Student: The target is a transglycosylase SLT domain protein from Gammaproteobacteria, possibly just one domain of it, and the binder is an 83-residue minibinder.

Target sequence: MFYASTTFFKDCFNNAARDYQLDANLLLAIAYRESAFKPNAINYVSPSSYAIGLMQIHSQNFNELARFGITDQQLREESCLNVYTCAYYLAKFR

Starting design: SREDVIEGFEVLSRMSVEDVFELLQAVILVLAGKRPGALEEFIRARGYSPEDEERLYRFVPALAATPEGSVREVAQEFARRLQ

This is the structural model for those sequences.
């Protein structure tokens, strides 16, 4: 099983961690456990309760994210955004 | 255990992002059965202290056993302990 380029991943994780004053290695461990670094992962609990992408962003957050201009399609297609979104919520609930 | 994950995060906090990514990739390969011994190879190549080696050996299965969705809570606890 092959994963995205390590250079691209490192930039996303480092930048998100810097911006939210987190340890990038914590974000890496979350990505490992949530998706095994598979950027296209989708896990359904029910048709309306599911998690998207590298960091498994839960659908319960999608209304708030839409107010920020972030769509579920972007969370699926833009792995850096998915990482940033996880970092935002991790810092918010710290 | 939860404490094993937290102690492992302490070791990770002293590693480069590159090394942590390679560690986690090695774990994925071991769990998939594709490269037995990859974790031992990784640890041996980097010369960790005996204490840090043992923490990493405990960390890997503890992280894998952490329920999906719970790893964020453990990461938050670790971050609070550093602050």
């Amino acid at each position: 099983m092959f994963y995205a380029s390590t250079t691209f991943f490192k930039d996303c994780f480092n930048n998100a961690a810097r911006d939210y004053q987190l340890d990038a290695n914590l974000l890496l461990a979350i990505a490992y456990r949530e998706s095994a670094f598979k950027p296209n992962a989708i896990n359904y609990v029910s048709p309306s309760s599911y998690a998207i992408g590298l960091m498994q962003i839960h659908s319960q957050n999608f209304n708030e994210l839409a107010r920020f201009g972030i769509t579920d399609q972007q969370l699926r297609e833009e792995s850096c955004l998915n990482v940033y979104t996880c970092a935002y919520y991790l810092a918010k609930f710290r | 255990s939860r404490e094993d994950v937290i102690e492992g995060f302490e070791v990770l906090s002293r590693m480069s992002v590159e090394d942590v990514f390679e560690l986690l990739q090695a774990v994925i390969l071991v769990l998939a059965g594709k490269r037995p011994g990859a974790l031992e190879e990784f640890i041996r190549a980097r010369g960790y202290s005996p204490e840090d080696e043992e923490r990493l050996y405990r960390f890997v299965p503890a992280l894998a056993a952490t329920p999906e969705g719970s790893v964020r809570e453990v990461a938050q606890e670790f971050a609070r302990r550093l602050q």

How does this design sit on the target?

Tutor: Every structure and effect here comes from a computed view of the interface, not from measurement. The binder's helix 2 lays V17, V20, F21, L24, V27 and I28 across a largely hydrophobic patch that includes the target's L28, Y32 and F37. F9 in helix 1, along with V71, A75 and F78 in helix 5, covers the area around target L26 and I30. The binder's backbone hydrogen-bonds to target N25, R33 and E34, while its E18 and R72 form salt bridges with target K10 and E34, respectively. This is our first working design, and each variant is compared with the working design it comes from.

Student: What does I28→V in helix 2 do?

Tutor: It underperforms in silico. I28 rests against the target's Y32, A36 and F37, and with valine the model finds no reliable placement for the binder. Valine keeps the branched shape but is one carbon smaller, so isoleucine's extra reach probably helps fill the space between those aromatic rings.

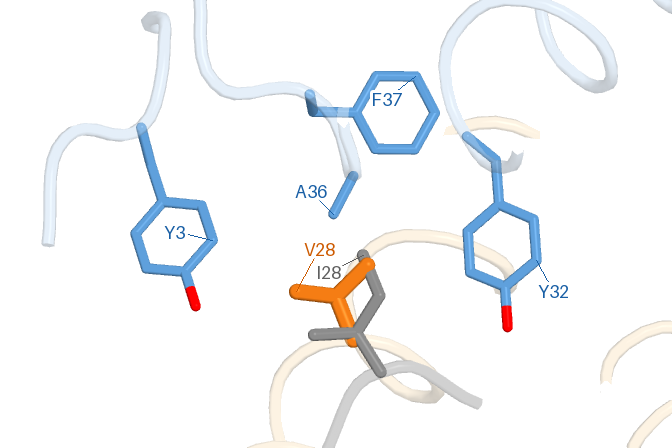
I28→V beside target Y3, Y32, A36 and F37, with the old side chain gray, the new one orange and the target's residues blue. These views use one predicted model apiece and draw its polar contacts as dashes; only those that persist from model to model count as bonds in the text.

Student: And P67→L, in the loop before helix 5?

Tutor: That is predicted to impair binding severely. P67 only grazes target R33, yet the leucine variant has no trustworthy bound structure. So faint a contact does not explain the drop, though this loop position may take poorly to a larger hydrophobic side chain.

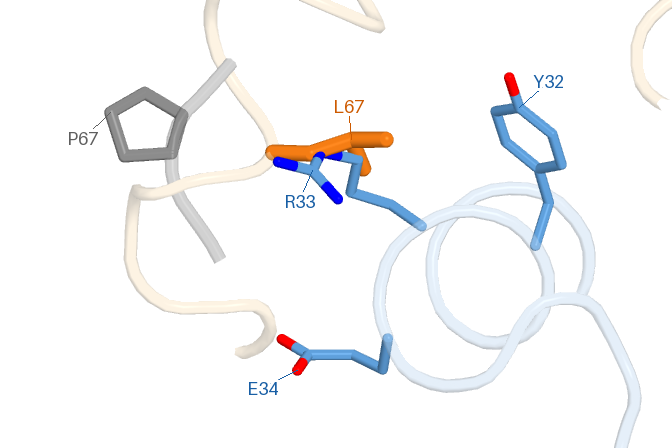
P67→L, with the variant laid onto the earlier design's pose, near target Y32, R33 and E34.

Student: How does F9→I in helix 1 fare?

Tutor: The variant is a poorer predicted binder. F9 lies against target L26 and A29, and with isoleucine the pose becomes uncertain. Both side chains are hydrophobic, which suggests that shape matters: a shorter one that branches near the backbone may not cover what the flat ring does.

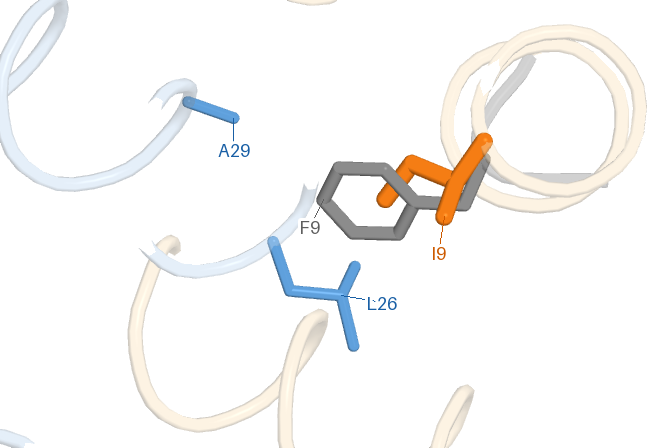
F9→I with target L26 and A29.

Student: What about A75→R in helix 5?

Tutor: By the model, it is far less likely to bind. The methyl group of A75 sits against target L26 and I30, and no convincing complex emerges with arginine. A long, charged side chain would presumably be both crowded and cut off from water in that nonpolar spot.

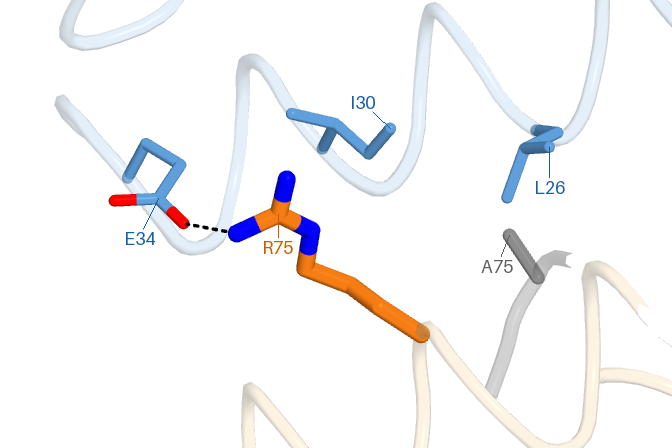
A75→R with target L26, I30 and E34.

Student: Back in the loop, what happens with P67→E?

Tutor: It is predicted to be tolerated, with no real change, so the working design keeps proline. Glutamate brushes target R33 just as lightly, and elsewhere the binder's A79 comes to rest on target R94. Proline itself therefore seems dispensable, and the trouble with leucine more likely lies in what it adds.

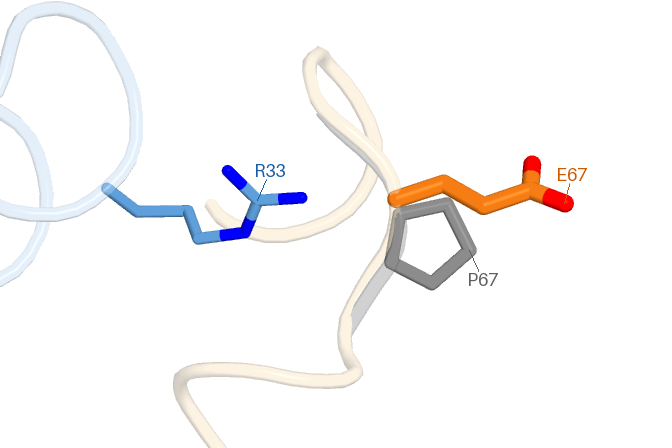
P67→E next to target R33.

Student: What is the effect of S13→P in helix 1?

Tutor: The substitution is predicted to be damaging. S13 makes only glancing contact with target D23, and the proline variant cannot be placed with confidence. Proline lacks the backbone NH that helices use for hydrogen bonding, so it may distort the stretch where the binder's L12 and M15 engage target N25.

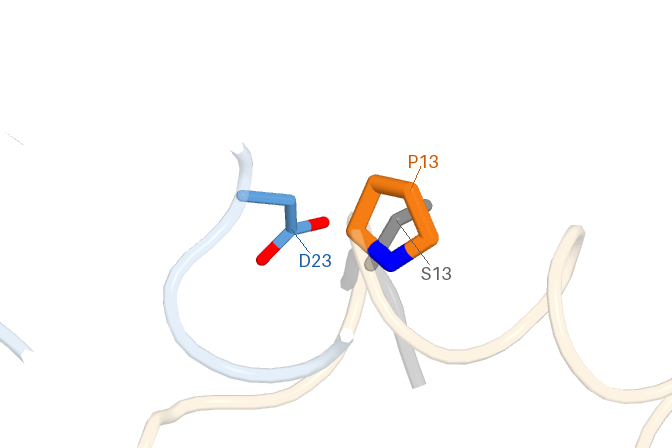
S13→P next to target D23.

Student: And next door, L12→Q?

Tutor: That underperforms by a wide margin in silico. L12 hydrogen-bonds to target N25 through its backbone, and with glutamine there is no dependable pose. Glutamine could offer the same backbone bond, so that contact alone is no explanation. Perhaps leucine's hydrophobic side chain holds this part of helix 1 in position.

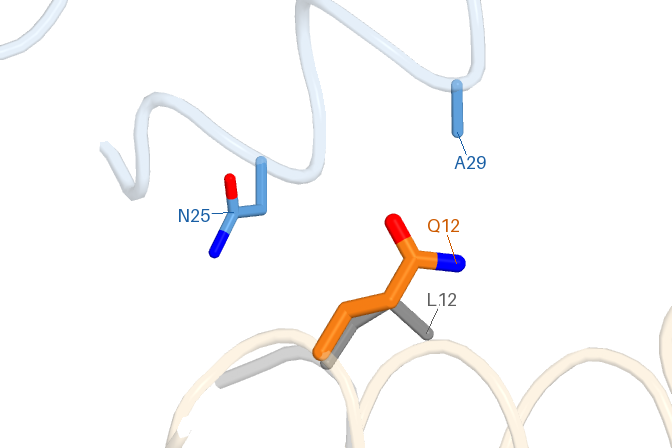
L12→Q, with the variant overlaid on the earlier design's pose, near target N25 and A29.

Student: What does the model make of F78→W in helix 5?

Tutor: It predicts impaired binding. F78 leans on target L26, whereas the tryptophan variant has no clear binding arrangement. The side chain is still aromatic, but the larger double ring may not fit where phenylalanine does.

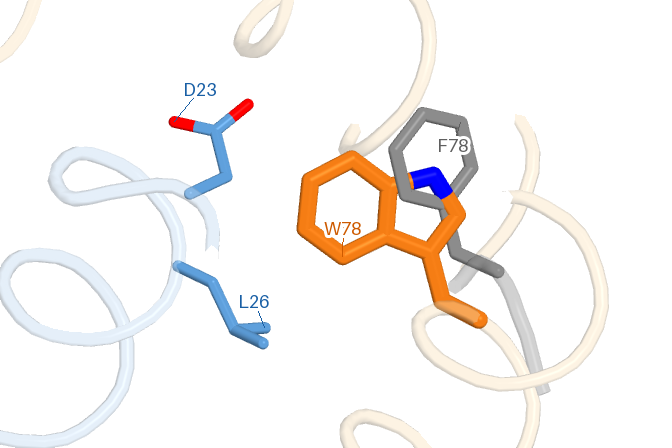
F78→W with target D23 and L26.

Student: Returning to position 75, how about A75→L?

Tutor: This is a poorer predicted binder, though the loss is smaller than with arginine. Alanine's fit against target L26 and I30 gives way to an uncertain pose. Leucine suits those neighbours chemically, so size is the likely problem.

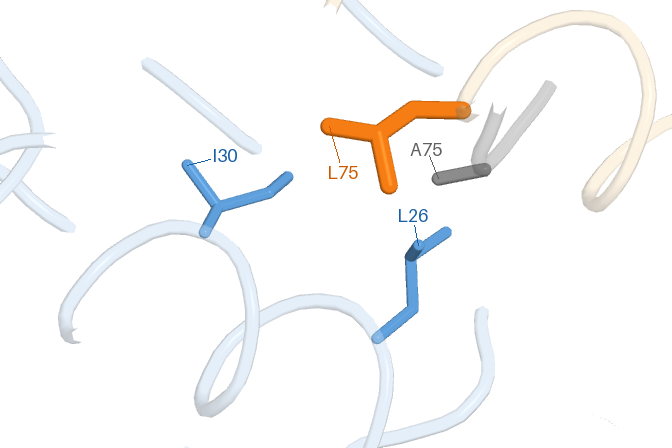
A75→L with target L26 and I30.

Student: And A75→I?

Tutor: It also underperforms in silico, again with no reliable complex to replace alanine's contacts with target L26 and I30. With arginine, leucine and isoleucine all behind alanine, I infer that helix 5 runs too close to the target here for a large side chain.

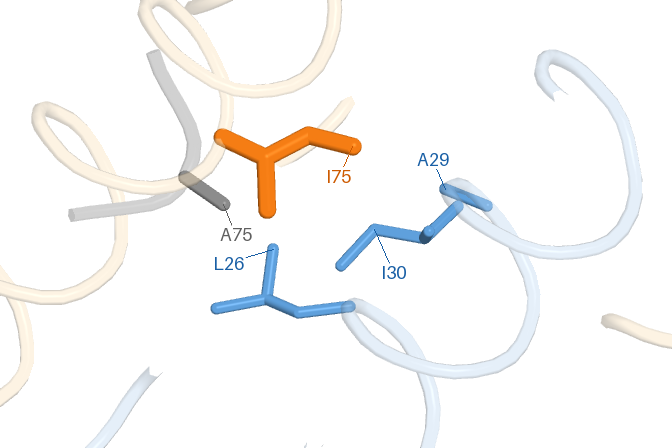
A75→I with target L26, A29 and I30.

Student: What comes of Q25→T in helix 2?

Tutor: Predicted binding is about the same. Q25 lies against target Y3, while the shorter threonine gives that up and only skims target F37. The Y3 contact apparently contributes little. The starting sequence remains the working design.

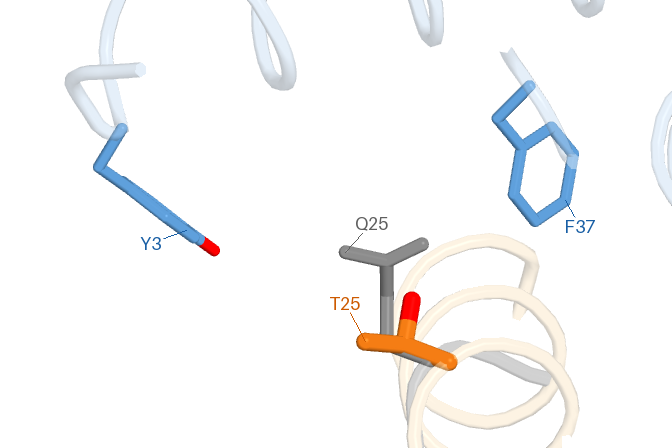
Q25→T with target Y3 and F37.

Student: How does A79→L in helix 5 do?

Tutor: It is predicted to improve binding greatly. A79 scarcely reaches target R94, but leucine nestles against the target's L22, L26, L90 and R94. It seems to fill a hydrophobic hollow that alanine leaves open, outweighing the loss of the backbone hydrogen bond from binder G69 to target E34. The same change of side chain thus has opposite effects at positions 75 and 79, one helical turn apart. A79→L joins the working design.

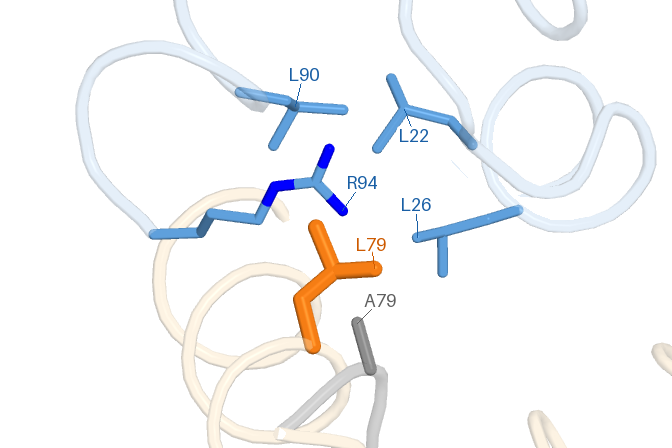
A79→L with target L22, L26, L90 and R94.

Student: What about Q83→R, at the binder's C-terminus?

Tutor: The variant performs on a par with the working design in silico and is not carried forward. Glutamine and arginine both make only marginal contact with target R94. The chain end is probably too exposed for the added positive charge to matter.

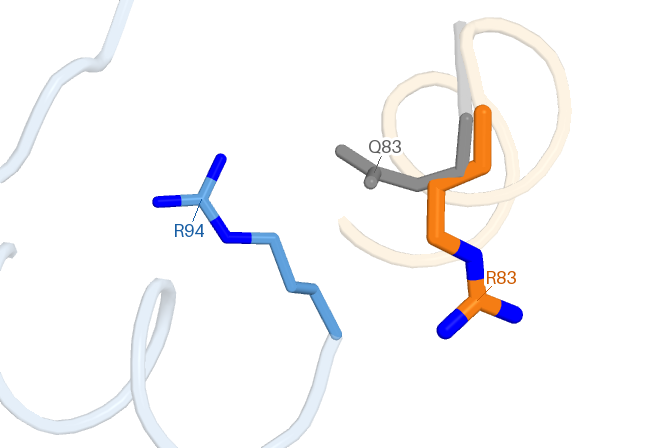
Q83→R next to target R94.

Student: And Q76→L in helix 5?

Tutor: That outperforms the working design in silico. Q76 rests on target L90, and leucine keeps that contact while adding target F93 and R94. The binder's R80 also gains a hydrogen bond to the backbone of target F93. A nonpolar side chain plausibly suits this surface better, extending the hydrophobic patch beside binder L79. The working design now carries A79→L + Q76→L.

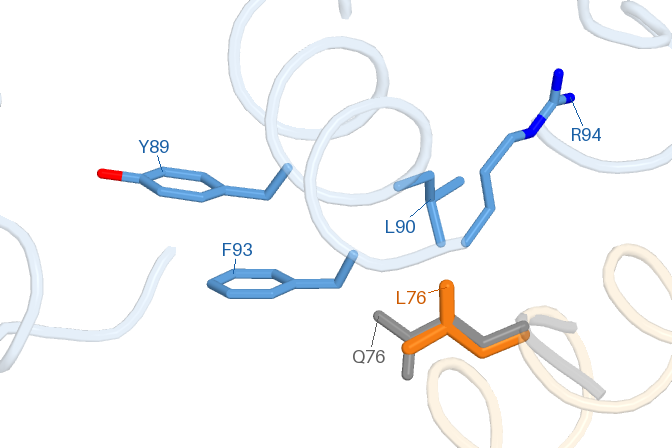
Q76→L with target Y89, L90, F93 and R94.

Student: On that background, what does P67→Y do in the loop?

Tutor: It makes a much poorer predicted binder. Proline's light touch on target R33 is gone, and tyrosine finds no consistent partner on the target. The working design's links to R33 through the A64 backbone and an E68 salt bridge also disappear, as does the contact of binder V71 with target I30. Taken with leucine and glutamate, this suggests that bulky, largely hydrophobic residues here unsettle the loop.

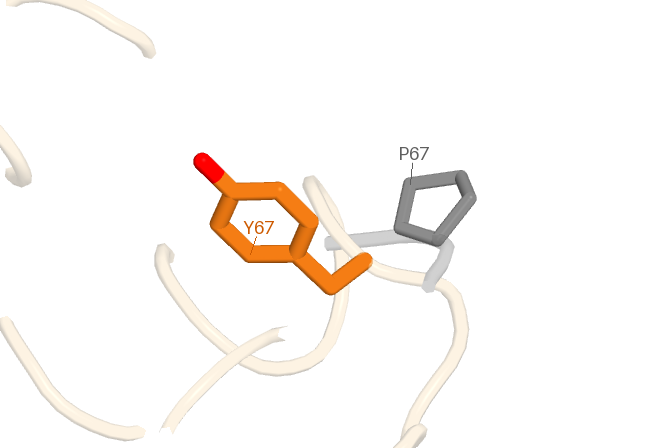
P67→Y, with the old binder laid onto the new pose and no target residue near enough to be drawn.

Student: What about the neighbouring loop substitution, E68→R?

Tutor: It is predicted to be tolerated, without a gain, so E68 stays. The salt bridge to target R33 is replaced by two positive charges close together, and binder V71 loses its contact with target I30. However, arginine lies along target R33 and E34 and hydrogen-bonds to target N43, so the gains and losses may cancel.

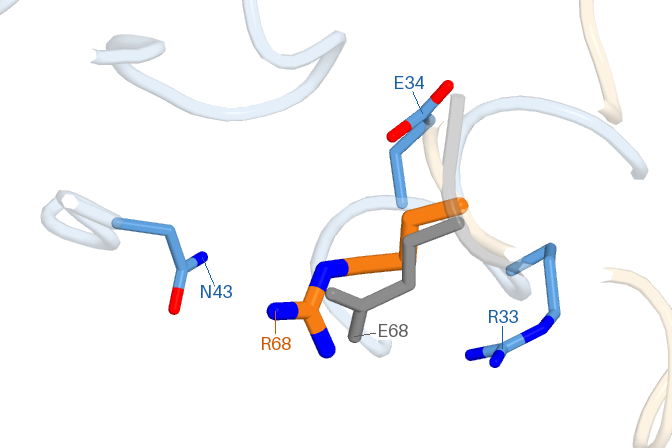
E68→R with target R33, E34 and N43.

Student: How does A64→D in helix 4 turn out?

Tutor: By the model, it is about as likely to bind, and it is not kept. Alanine's backbone hydrogen bond to target R33 gives way to an aspartate that touches target Y32 and hydrogen-bonds to it. The salt bridge from binder E18 to target K10 is also lost. It looks like a roughly even trade of polar contacts.

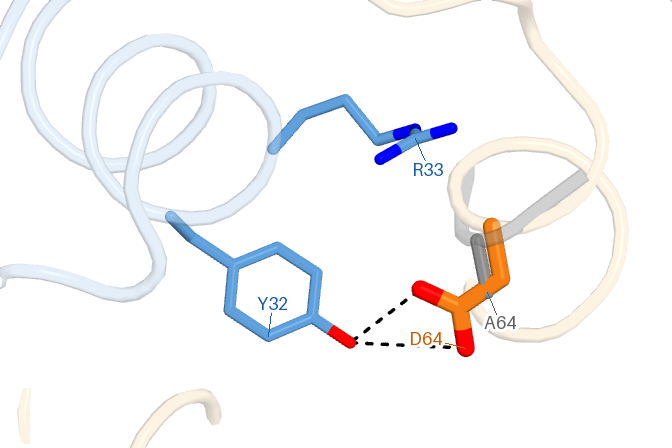
A64→D with target Y32 and R33.

Student: What happens with V27→Q in helix 2?

Tutor: There is little difference in silico, and valine stays. V27 sits against target Y32, which glutamine hardly meets. The binder's L24, I28 and L63 also cover that ring, which may be why this contact can be spared.

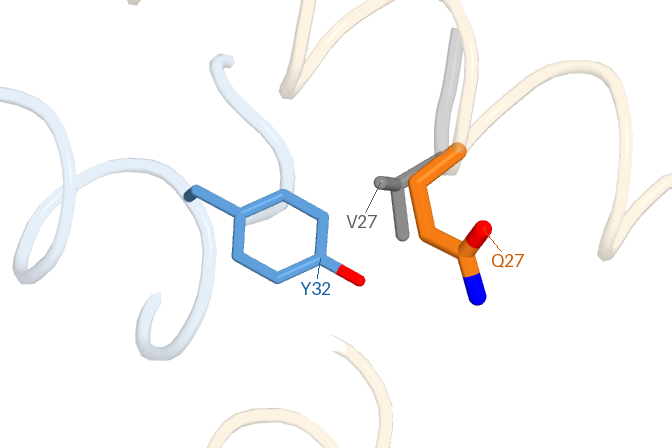
V27→Q next to target Y32.

Student: And L31→V, further along that helix?

Tutor: The substitution is predicted to be neutral and is not adopted. Leucine and valine each just brush target Y32, so a smaller side chain at this edge probably has little to lose.

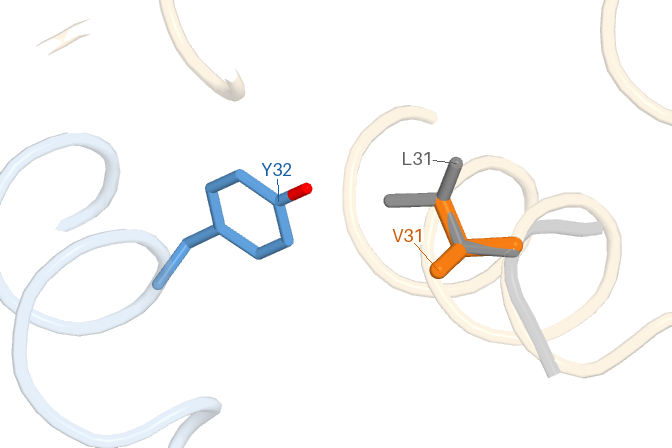
L31→V next to target Y32.

Student: Which design comes out best overall?

Tutor: The one with A79→L + Q76→L. It is a far better predicted binder than the start, and its interface is modelled with confidence.

Final design: SREDVIEGFEVLSRMSVEDVFELLQAVILVLAGKRPGALEEFIRARGYSPEDEERLYRFVPALAATPEGSVREVALEFLRRLQ

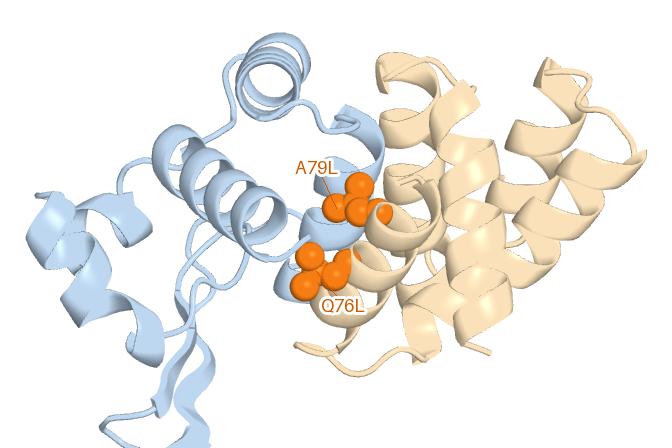
The whole final complex, with the target pale blue, the binder pale orange and the side chains from A79→L + Q76→L as orange spheres.

Student: So what does this target want from a binder?

Tutor: The predictions favor a broad hydrophobic face with each side chain sized to its site. On helix 5, that means leucine at 79 against target L22, L26 and R94, leucine at 76 against target L90, F93 and R94, and a small alanine at 75 over target L26 and I30. Around target L26, phenylalanine is preferred to isoleucine at binder position 9 and to tryptophan at 78. At binder position 28, isoleucine is preferred to valine against target Y32, A36 and F37, with the binder's F21 and L24 alongside.

The modelled interface also keeps polar anchors: binder backbone hydrogen bonds to target N25, R33 and E34, and salt bridges from binder E18, E68 and R72, although E68 can be replaced. Binder positions 25, 27, 31, 64 and 83 likewise accept the substitutions tried, with no predicted benefit. What the predictions disfavor is a large residue at 75, especially arginine, along with glutamine in place of the hydrophobic L12, proline at 13, and leucine or tyrosine at loop position 67, where proline or glutamate serves.